# An antibody Fv against a Nitrospirota STAS domain

## The starting design and how it sat

The starting design was an antibody Fv that lay across helices and adjoining loops of a STAS domain-containing protein from Nitrospirota. All structures, gains, losses and neutral effects described here were computational estimates, not measurements.

Target: MNNFSILSKTINGIVIFLPKGYVNDLGAENLEHACEEFLSKEMKKVVINFSEIQYINSIGASIFTGIVQKIAEHNGMLCFTNMKKVHSDVFEMLGITRHVKVFKEEKDAVNFLKESN

Starting design: VH: EVQLVESGGGLVQPGGSLRLSCAASGFTFSYFDMNWVRQAPGKGLEWVGEIMSKNVGYTTHYAESVKGRFTISRDDSKNSLYLQMNSLKTEDTAVYYCARFPFFSRRRKNESERENPWGQGTTVTVSS VL: DIVMTQTPLSLSVTPGQPASISCKSSQSNKIIILFFKVNWVLQKPGQSPQRLIYESSNRASGVPDRFSGSGSGTDFTLKISRVEAEDVGVYYCMQSHQLPTFGQGTKLEIK

A model of the two together, with the target as the first chain:
Amino acid sequence: MNNFSILSKTINGIVIFLPKGYVNDLGAENLEHACEEFLSKEMKKVVINFSEIQYINSIGASIFTGIVQKIAEHNGMLCFTNMKKVHSDVFEMLGITRHVKVFKEEKDAVNFLKESN
Amino acid sequence: EVQLVESGGGLVQPGGSLRLSCAASGFTFSYFDMNWVRQAPGKGLEWVGEIMSKNVGYTTHYAESVKGRFTISRDDSKNSLYLQMNSLKTEDTAVYYCARFPFFSRRRKNESERENPWGQGTTVTVSS
Amino acid sequence: DIVMTQTPLSLSVTPGQPASISCKSSQSNKIIILFFKVNWVLQKPGQSPQRLIYESSNRASGVPDRFSGSGSGTDFTLKISRVEAEDVGVYYCMQSHQLPTFGQGTKLEIK
């Protein structure tokens, strides 16, 4: 029905996820699992780039609370980038954006994370 | 032992300013978001604002009643939290507490939340 | 802002009897309420607040097992199975899932 995929790249110890397509419960759970794998390798600086996300359903959005918590439990850092207003409004309502640094563009998040110890 | 100790309270006239401090010990201060809470005489607890941890970029949020007048800051090297209060009003009269609140959670038990201390408070009186 | 509504606002309890305090959240989102948690705080006379219950049902360090928390969705309950004189004070529910807010408080007194 929906195509969902996750591209990931690493830059100087920063993991950048680029989920694409429809983020439902399965898609968000796959993203969470991918985060766990990098956290287990001590890669604790994470960017999720929303530019290729077409749709996020409510269950998919709520699973991001678990992603935020898991990164925080590892004393990691999480940034969101390229959010459309409809997505950022939903995440604010869910209380997620209070716990995540949000940038307009990916380069700004990478610069922020590179300057962080 | 986890401890939070507030200081800097006192008597100040309406329109004045005051700076509160909170000294933290017994935990890795930089890992945690920090909060200010106040309690007016005979009233309940009212959240004032928060400053997020280093990992969230030290972002701040405020209750509407203090937004634009109060500023929260922190110095992780000194394990210290601050509240700068400007344009004080009589309704700001309260005991001010610093506190560490539990992180929001989707369903997992978070063992680090067993000890979320509150300070002993510092009294601010805004009176003519 | 999320409003936390406590009932009753005042309790007078005979020592050894149970007490129950209700906390309702104004959170209406059908997904958020599946994950929504509250904390319970006690402020004894002349003291600063102290944590009793975190994440709706977990007792903080040093809290007697006569205290229990329960609930989900928008409805949460704090119970004291046998009230003792040292339990006197004001009980607050609060949430920090979104910008933190407290209930009005419930004053517990001994009859």
């Amino acid at each position: 029905m929906n195509n969902f995929s996750i591209l990931s790249k690493t830059i100087n110890g920063i993991v950048i996820f680029l989920p694409k397509g429809y983020v439902n419960d399965l898609g968000a759970e796959n993203l969470e699992h991918a985060c766990e794998e990098f956290l287990s390798k001590e890669m604790k600086k994470v960017v999720i780039n929303f530019s290729e996300i077409q749709y996020i359903n409510s269950i998919g959005a709520s699973i991001f609370t678990g992603i935020v918590q898991k990164i925080a439990e590892h004393n990691g850092m999480l940034c969101f980038t390229n959010m459309k207003k409809v997505h950022s409004d939903v995440f604010e309502m869910l209380g997620i954006t209070r716990h995540v640094k949000v940038f307009k563009e990916e380069k700004d998040a990478v610069n922020f994370l590179k300057e962080s110890n | 032992e986890v401890q939070l100790v507030e200081s800097g309270g006192g008597l100040v006239q309406p329109g004045g300013s005051l700076r509160l401090s909170c000294a933290a010990s017994g935990f890795t201060f930089s890992y945690f978001d920090m909060n200010w809470v106040r309690q007016a005489p005979g009233k309940g607890l009212e959240w004032v604002g928060e400053i997020m941890s280093k990992n969230v970029g030290y972002t701040t949020h405020y209750a509407e009643s203090v937004k634009g007048r109060f500023t929260i800051s922190r110095d992780d090297s000194k394990n210290s939290l601050y509240l700068q209060m400007n344009s004080l009003k009589t309704e700001d009269t309260a005991v001010y507490y610093c506190a560490r609140f539990p992180f929001f959670s989707r369903r997992r038990k978070n063992e680090s939340e067993r000890e979320n201390p509150w300070g002993q408070g510092t009294t601010v009186t805004v009176s003519s | 802002d999320i409003v936390m509504t406590q009932t009753p606002l005042s309790l007078s309890v005979t020592p050894g009897q149970p007490a129950s305090i209700s906390c309702k959240s104004s959170q209406s989102n059908k997904i958020i309420i599946l994950f929504f948690k509250v904390n319970w705080v006690l402020q004894k006379p002349g003291q600063s607040p102290q944590r009793l219950i975190y994440e709706s049902s977990n007792r903080a360090s040093g809290v007697p097992d006569r205290f229990s928390g329960s609930g989900s969705g928008t409805d949460f309950t704090l119970k004291i199975s046998r009230v003792e004189a040292e339990d006197v004070g004001v009980y607050y529910c609060m949430q920090s899932h979104q910008l933190p807010t407290f209930g009005q408080g419930t004053k517990l007194e001994i009859k």

With each chain numbered sequentially, target Arg98 sat between the two antibody domains. It formed a salt bridge with VH Glu50 and hydrogen bonds with the CDR-L3 backbone. VH Phe103 and Phe104 covered target His99 and the helix from Thr65 to Ala72. CDR-H2 reached the target loop around Asn75, while CDR-L1 rested on target Ser58, Ser62 and Leu94.

Each trial was compared with its parent, the best design up to that point.

## The helical face and the surroundings of target Arg98

Trial 1 combined VH Phe103Trp with VL Ile32Val. The phenylalanine had touched target Val68, Gln69, Ala72 and His99, and the isoleucine target Leu94. The pair was predicted to be tolerated, without gain, so the parent stayed. Tryptophan exchanged Ala72 for Thr65 and hydrogen-bonded to His99, while valine added target Met93. The new contacts may simply have been worth as much as the old.

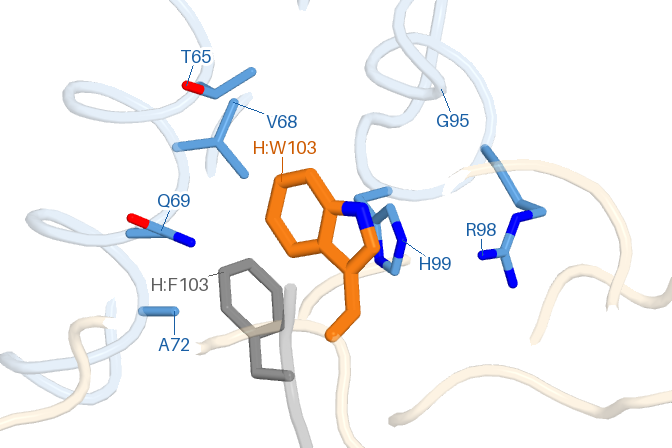
VH Phe103Trp near target Thr65, Val68, Gln69 and His99, with the old side chain gray, the new one orange and target residues blue. Throughout, dashed lines are the polar contacts of just the one model drawn; the text follows the consensus of the predictions, so the two can differ.

Trial 2 made VH Tyr31Arg, VL Ile31Leu and VL His97Leu. The tyrosine had hydrogen-bonded to target Asn75, the isoleucine had touched Ser58, and the histidine backbone had bonded to Arg98. The modelled interaction got stronger, and this design became the parent. VH Arg31 lay against target Glu73, and VL Leu31 only grazed Ser58. VL Leu97 kept the backbone bond and added target Leu94. Either that hydrophobic contact or a positive charge near Glu73 could have helped, but neither was tested alone.

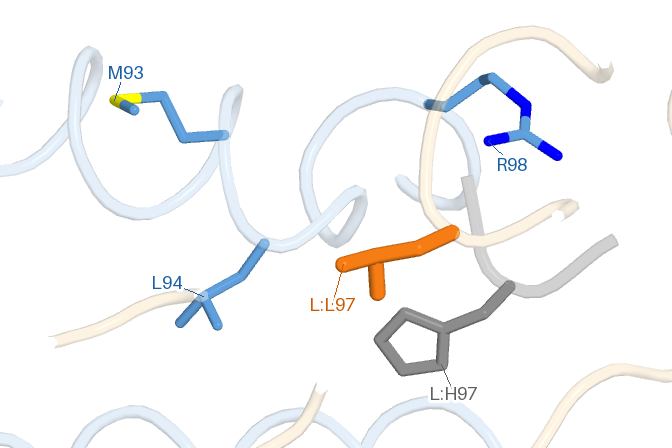
VL His97Leu beside target Met93, Leu94 and Arg98.

Trial 3 introduced VH Met52Trp, where methionine had lain against target Arg98 and His99, and VL Asn29Trp, where asparagine had met target Met93. The variant was far inferior by the score. It could not be placed reliably on the target, perhaps because one or both indole rings were too bulky.

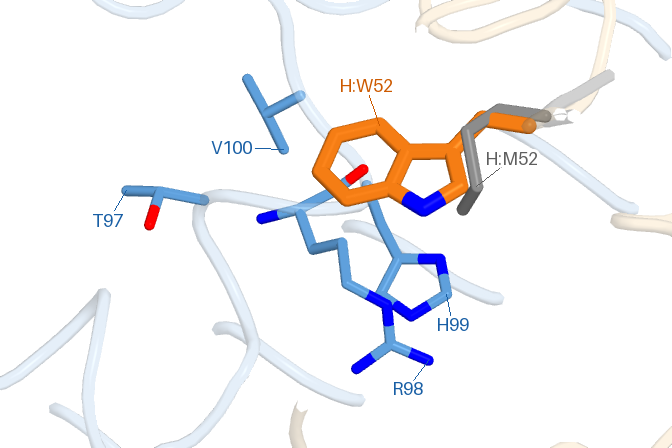
VH Met52Trp, laid onto the parent's pose, near target Arg98, His99 and Val100.

## CDR-H3 and the loop around target Asn75

Trial 4 made VH Arg107Leu and Arg108Leu. The first arginine had formed salt bridges with target Glu29 and Glu32, and the second had skimmed Glu73. The change was predicted to be advantageous and was carried forward. Neither leucine held a steady contact. Elsewhere, VH Arg31 moved from target Glu73 to Asn75, VH Asn55 gained a hydrogen bond to Asn75, and VH Phe103 reached Ala72, although VH Ser105 lost its bond to Gln69. Reducing the charge of an arginine-rich loop may have let the surrounding interface settle better.

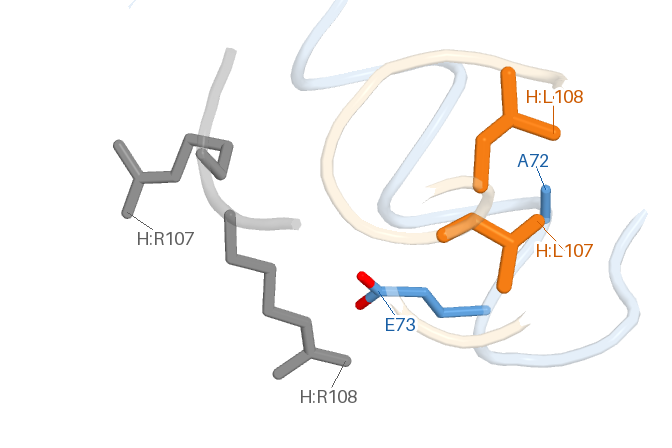
VH Arg107Leu and Arg108Leu near target Ala72 and Glu73, with the old binder laid onto the new pose.

Trial 5 paired VH Asn55Tyr with VL Ile32Leu. The asparagine had hydrogen-bonded to target Asn75 and the Gly76 backbone while touching Met77, and the isoleucine had covered target Met93 and Leu94. The modelled interaction got weaker. Tyrosine lay against Asn75 and Met77 without those bonds, and leucine lost Met93. Either loss could have contributed.

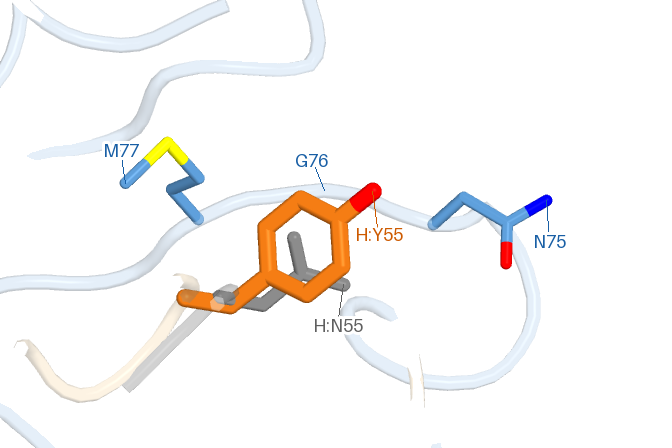
VH Asn55Tyr beside target Asn75, Gly76 and Met77.

Trial 6 changed the same hydrogen-bonding asparagine through VH Asn55His, and added VH Leu107Phe at a position with no steady contact. This combination was predicted to be damaging. Histidine retained only target Met77, the new phenylalanine just brushed Glu73, and VH Phe103 lost Ala72. Although histidine can form hydrogen bonds, its ring apparently did not reproduce the geometry of the small amide.

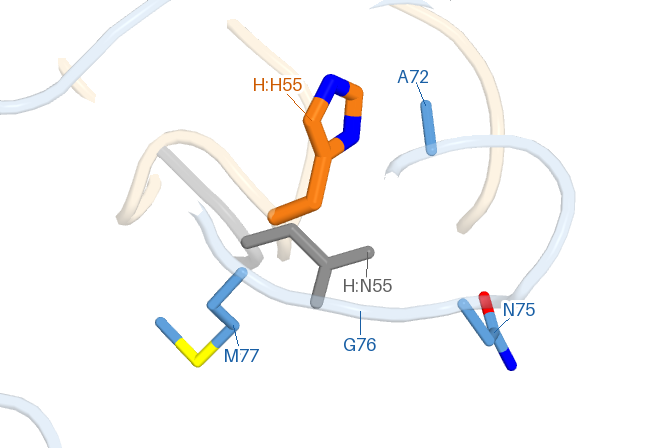
VH Asn55His with target Ala72, Asn75, Gly76 and Met77.

Trial 7 combined two reversions, VH Arg31Tyr and Leu107Arg, with VH Asp33Ala. The arginine had touched target Asn75, the leucine had no steady partner, and the aspartate had grazed His99. By the score, the result was inferior to the parent. Tyrosine still met Asn75 and alanine made no lasting contact, while VH Met52 left target Arg98. The restored arginine only skimmed target Gln69 and Glu73, so it may have brought back its charge without the compensating salt bridges.

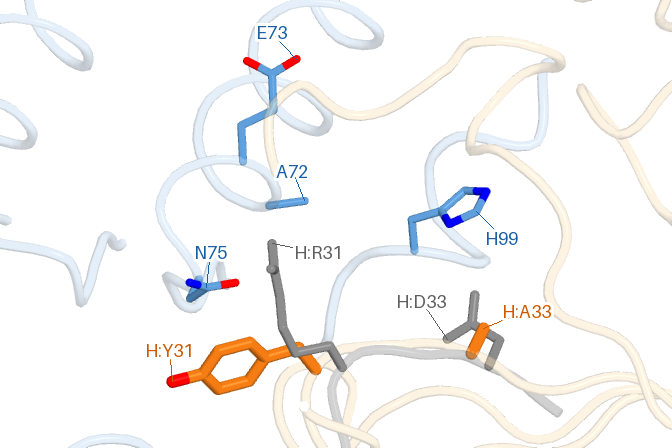
VH Arg31Tyr and Asp33Ala near target Glu73, Asn75 and His99.

Trial 8 made VH Asn55Trp, replacing the amide bonded to target Asn75 and Gly76, and VL Leu99Ile, where leucine had lightly touched target Arg98. The modelled interaction became much weaker, and no dependable binding arrangement emerged. The substitutions were not separated, but all three larger replacements of VH Asn55 had accompanied losses, suggesting that this target loop suited a compact hydrogen-bonding partner.

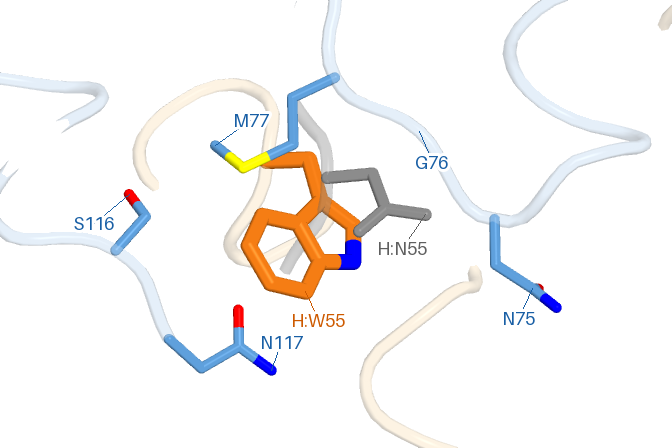
VH Asn55Trp near target Asn75, Gly76, Met77 and Asn117.

## Around target His99 and Ser62

Trial 9 brought together VH Gly57Glu, VH Phe104Tyr and VL Leu31Tyr. On the target, the glycine had grazed Phe112, the phenylalanine had covered Thr65, Val68, Gln69 and His99, and the leucine had met Ser58. The set was predicted to be severely damaging. Glutamate gained a salt bridge to target Lys101 and VL Tyr31 kept Ser58, but VH Tyr104 had no steady contact and VH Asn55 lost its hydrogen bonds. The site that held the phenyl ring may have had no room or polar partner for an added hydroxyl.

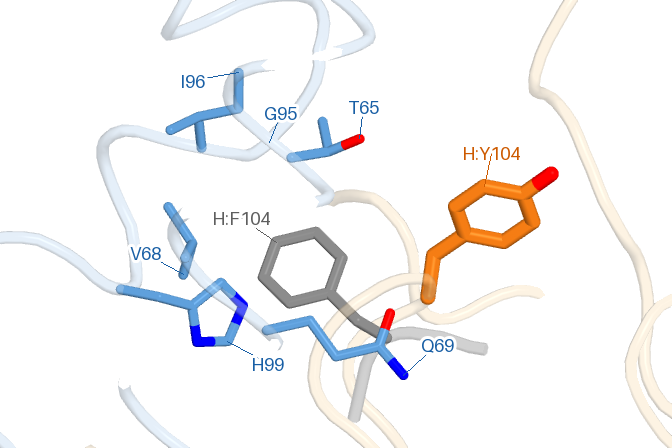
VH Phe104Tyr with target Thr65, Val68, Gln69, Ile96 and His99.

Trial 10 made VH Val56Tyr and VL Phe35Met. The valine had rested against target His99 and Val100, and the phenylalanine against Ser62. This variant was greatly inferior by the score, and its position on the target was uncertain. Crowding by tyrosine was a plausible cause, as was loss of the VL ring.

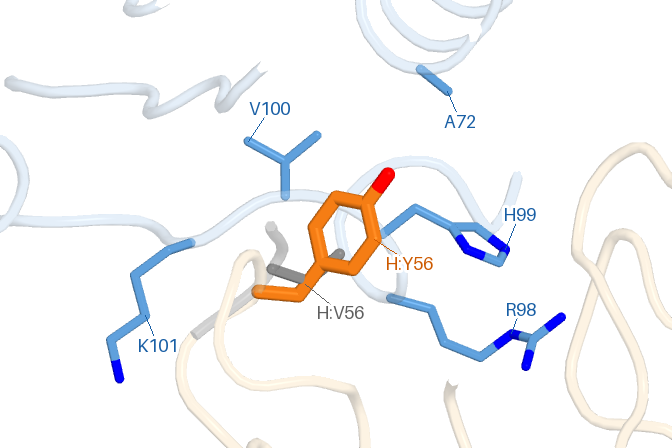
VH Val56Tyr near target His99, Val100 and Lys101.

Trial 11 combined VH Asp33Ala, VH Ser53Asn and VL Lys30Glu. Of the old residues, only the aspartate had reached the target, brushing His99. The modelled interaction was essentially unchanged, and the parent was retained. None of the new residues made a steady contact, which probably explained the tolerance, although VH Glu50 and Met52 lost packing against target Arg98.

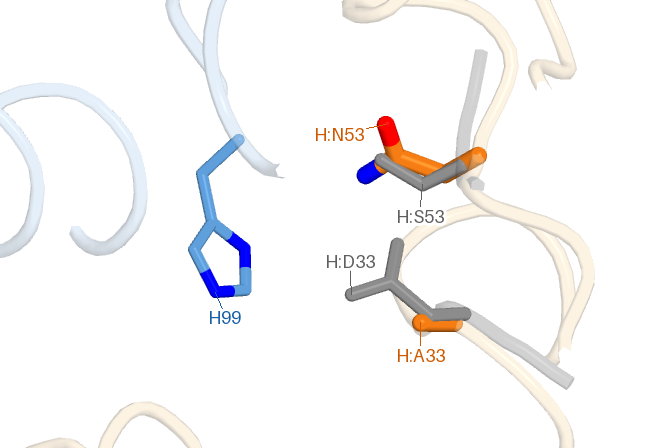
VH Asp33Ala and Ser53Asn with target His99.

## The VL loops and their VH neighbours

Trial 12 made VH Glu115Lys, VL Leu31Ile and VL Phe35Leu. The glutamate had no steady target partner, while the leucine and phenylalanine had touched target Ser58 and Ser62, respectively. Together the substitutions were predicted to be damaging. Both VL contacts survived and lysine stayed unengaged, so local contacts did not explain the loss. Shifts elsewhere may have mattered: CDR-H3 gained some contacts, but VH Phe103 lost target Ala72, VH Phe104 lost His99 and VH Arg31 lost Asn75.

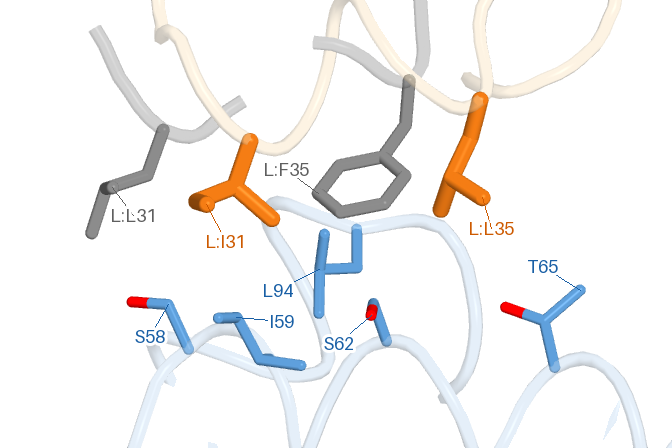
VL Leu31Ile and Phe35Leu near target Ser58, Ser62 and Leu94.

Trial 13 paired VL Ile32Val with VL Ser96Leu. The isoleucine had contacted target Met93 and Leu94, and the serine backbone had bonded to Arg98. The design was superior by the score and became the parent. Valine kept only Met93, and leucine preserved the backbone bond. VL Phe35 gained target Ala61, and VH Arg31 bonded to the target Glu73 backbone, suggesting a small, favourable reseating. Neither substitution was isolated, and VL Ile32Val had earlier been part of a neutral pair.

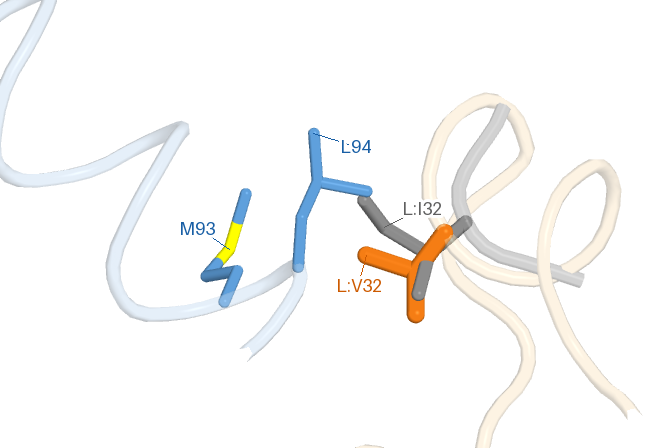
VL Ile32Val beside target Met93 and Leu94.

Trial 14 revisited VH Ser53Asn and Phe103Trp. The serine had no lasting contact, whereas the phenylalanine had lain on target Val68, Gln69 and His99. The pair was predicted to be tolerated but offered no advantage, and was not kept. Asparagine remained unengaged, and tryptophan held Val68 and His99 without Gln69. As in trial 1, this patch seemed to accept either aromatic ring.

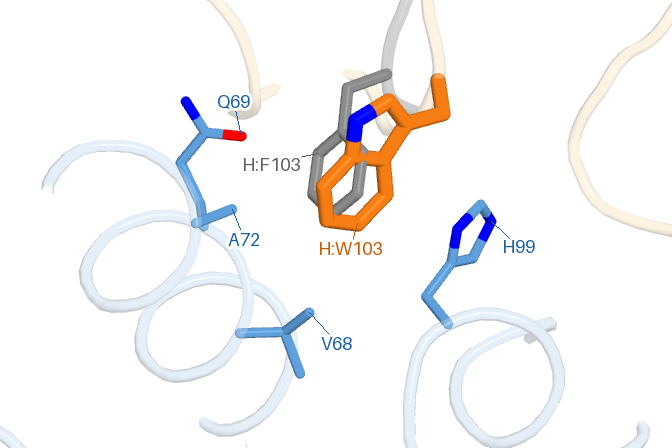
VH Phe103Trp with target Val68, Gln69, Ala72 and His99.

Trial 15 made VH Glu50Arg, VH Gly57Arg and VL Val32Leu. The glutamate had formed the salt bridge to target Arg98, the glycine had skimmed Phe112, and the valine had touched Met93. The modelled interaction got far weaker, and no reliable placement was found. Repulsion between VH Arg50 and target Arg98 was a likely cause, although changes at both other positions had also appeared in earlier losses.

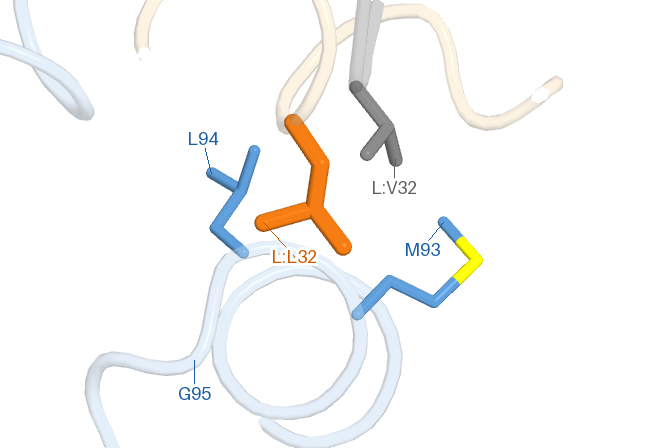
VL Val32Leu, laid onto the parent's pose, near target Met93, Leu94 and Gly95.

## The whole interface

The best design came from trial 13 and was far superior to the start by the score, with a confidently predicted interface. It carried VH Tyr31Arg, Arg107Leu and Arg108Leu, together with VL Ile31Leu, Ile32Val, Ser96Leu and His97Leu.

Final design: VH: EVQLVESGGGLVQPGGSLRLSCAASGFTFSRFDMNWVRQAPGKGLEWVGEIMSKNVGYTTHYAESVKGRFTISRDDSKNSLYLQMNSLKTEDTAVYYCARFPFFSRLLKNESERENPWGQGTTVTVSS VL: DIVMTQTPLSLSVTPGQPASISCKSSQSNKLVILFFKVNWVLQKPGQSPQRLIYESSNRASGVPDRFSGSGSGTDFTLKISRVEAEDVGVYYCMQLLQLPTFGQGTKLEIK

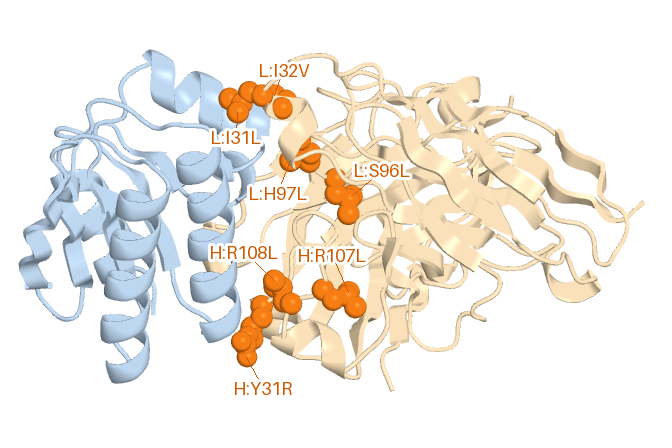
The final complex, with the target pale blue, the binder pale orange and side chains that differ from the start shown as orange spheres.

The predictions favoured holding target Arg98 between an acidic VH Glu50 and the backbone of VL residues 96 to 98. They also favoured the small amide of VH Asn55 at target Asn75 and Gly76. Over target Val68 and His99, phenylalanine was preferred at VH 104, while either phenylalanine or tryptophan served at VH 103. The better designs placed aliphatic VL side chains near target Met93 and Leu94, kept VL Phe35 against Ser62, and had arginine at VH 31 and leucines at VH 107 and 108.

Because substitutions always came in groups, the cautions were inferences too. The predictions argued against large rings at VH 52, 55 and 56, a hydroxyl on VH Phe104, charged replacements for VH Gly57, leucine at VL 32, and a positive charge facing target Arg98.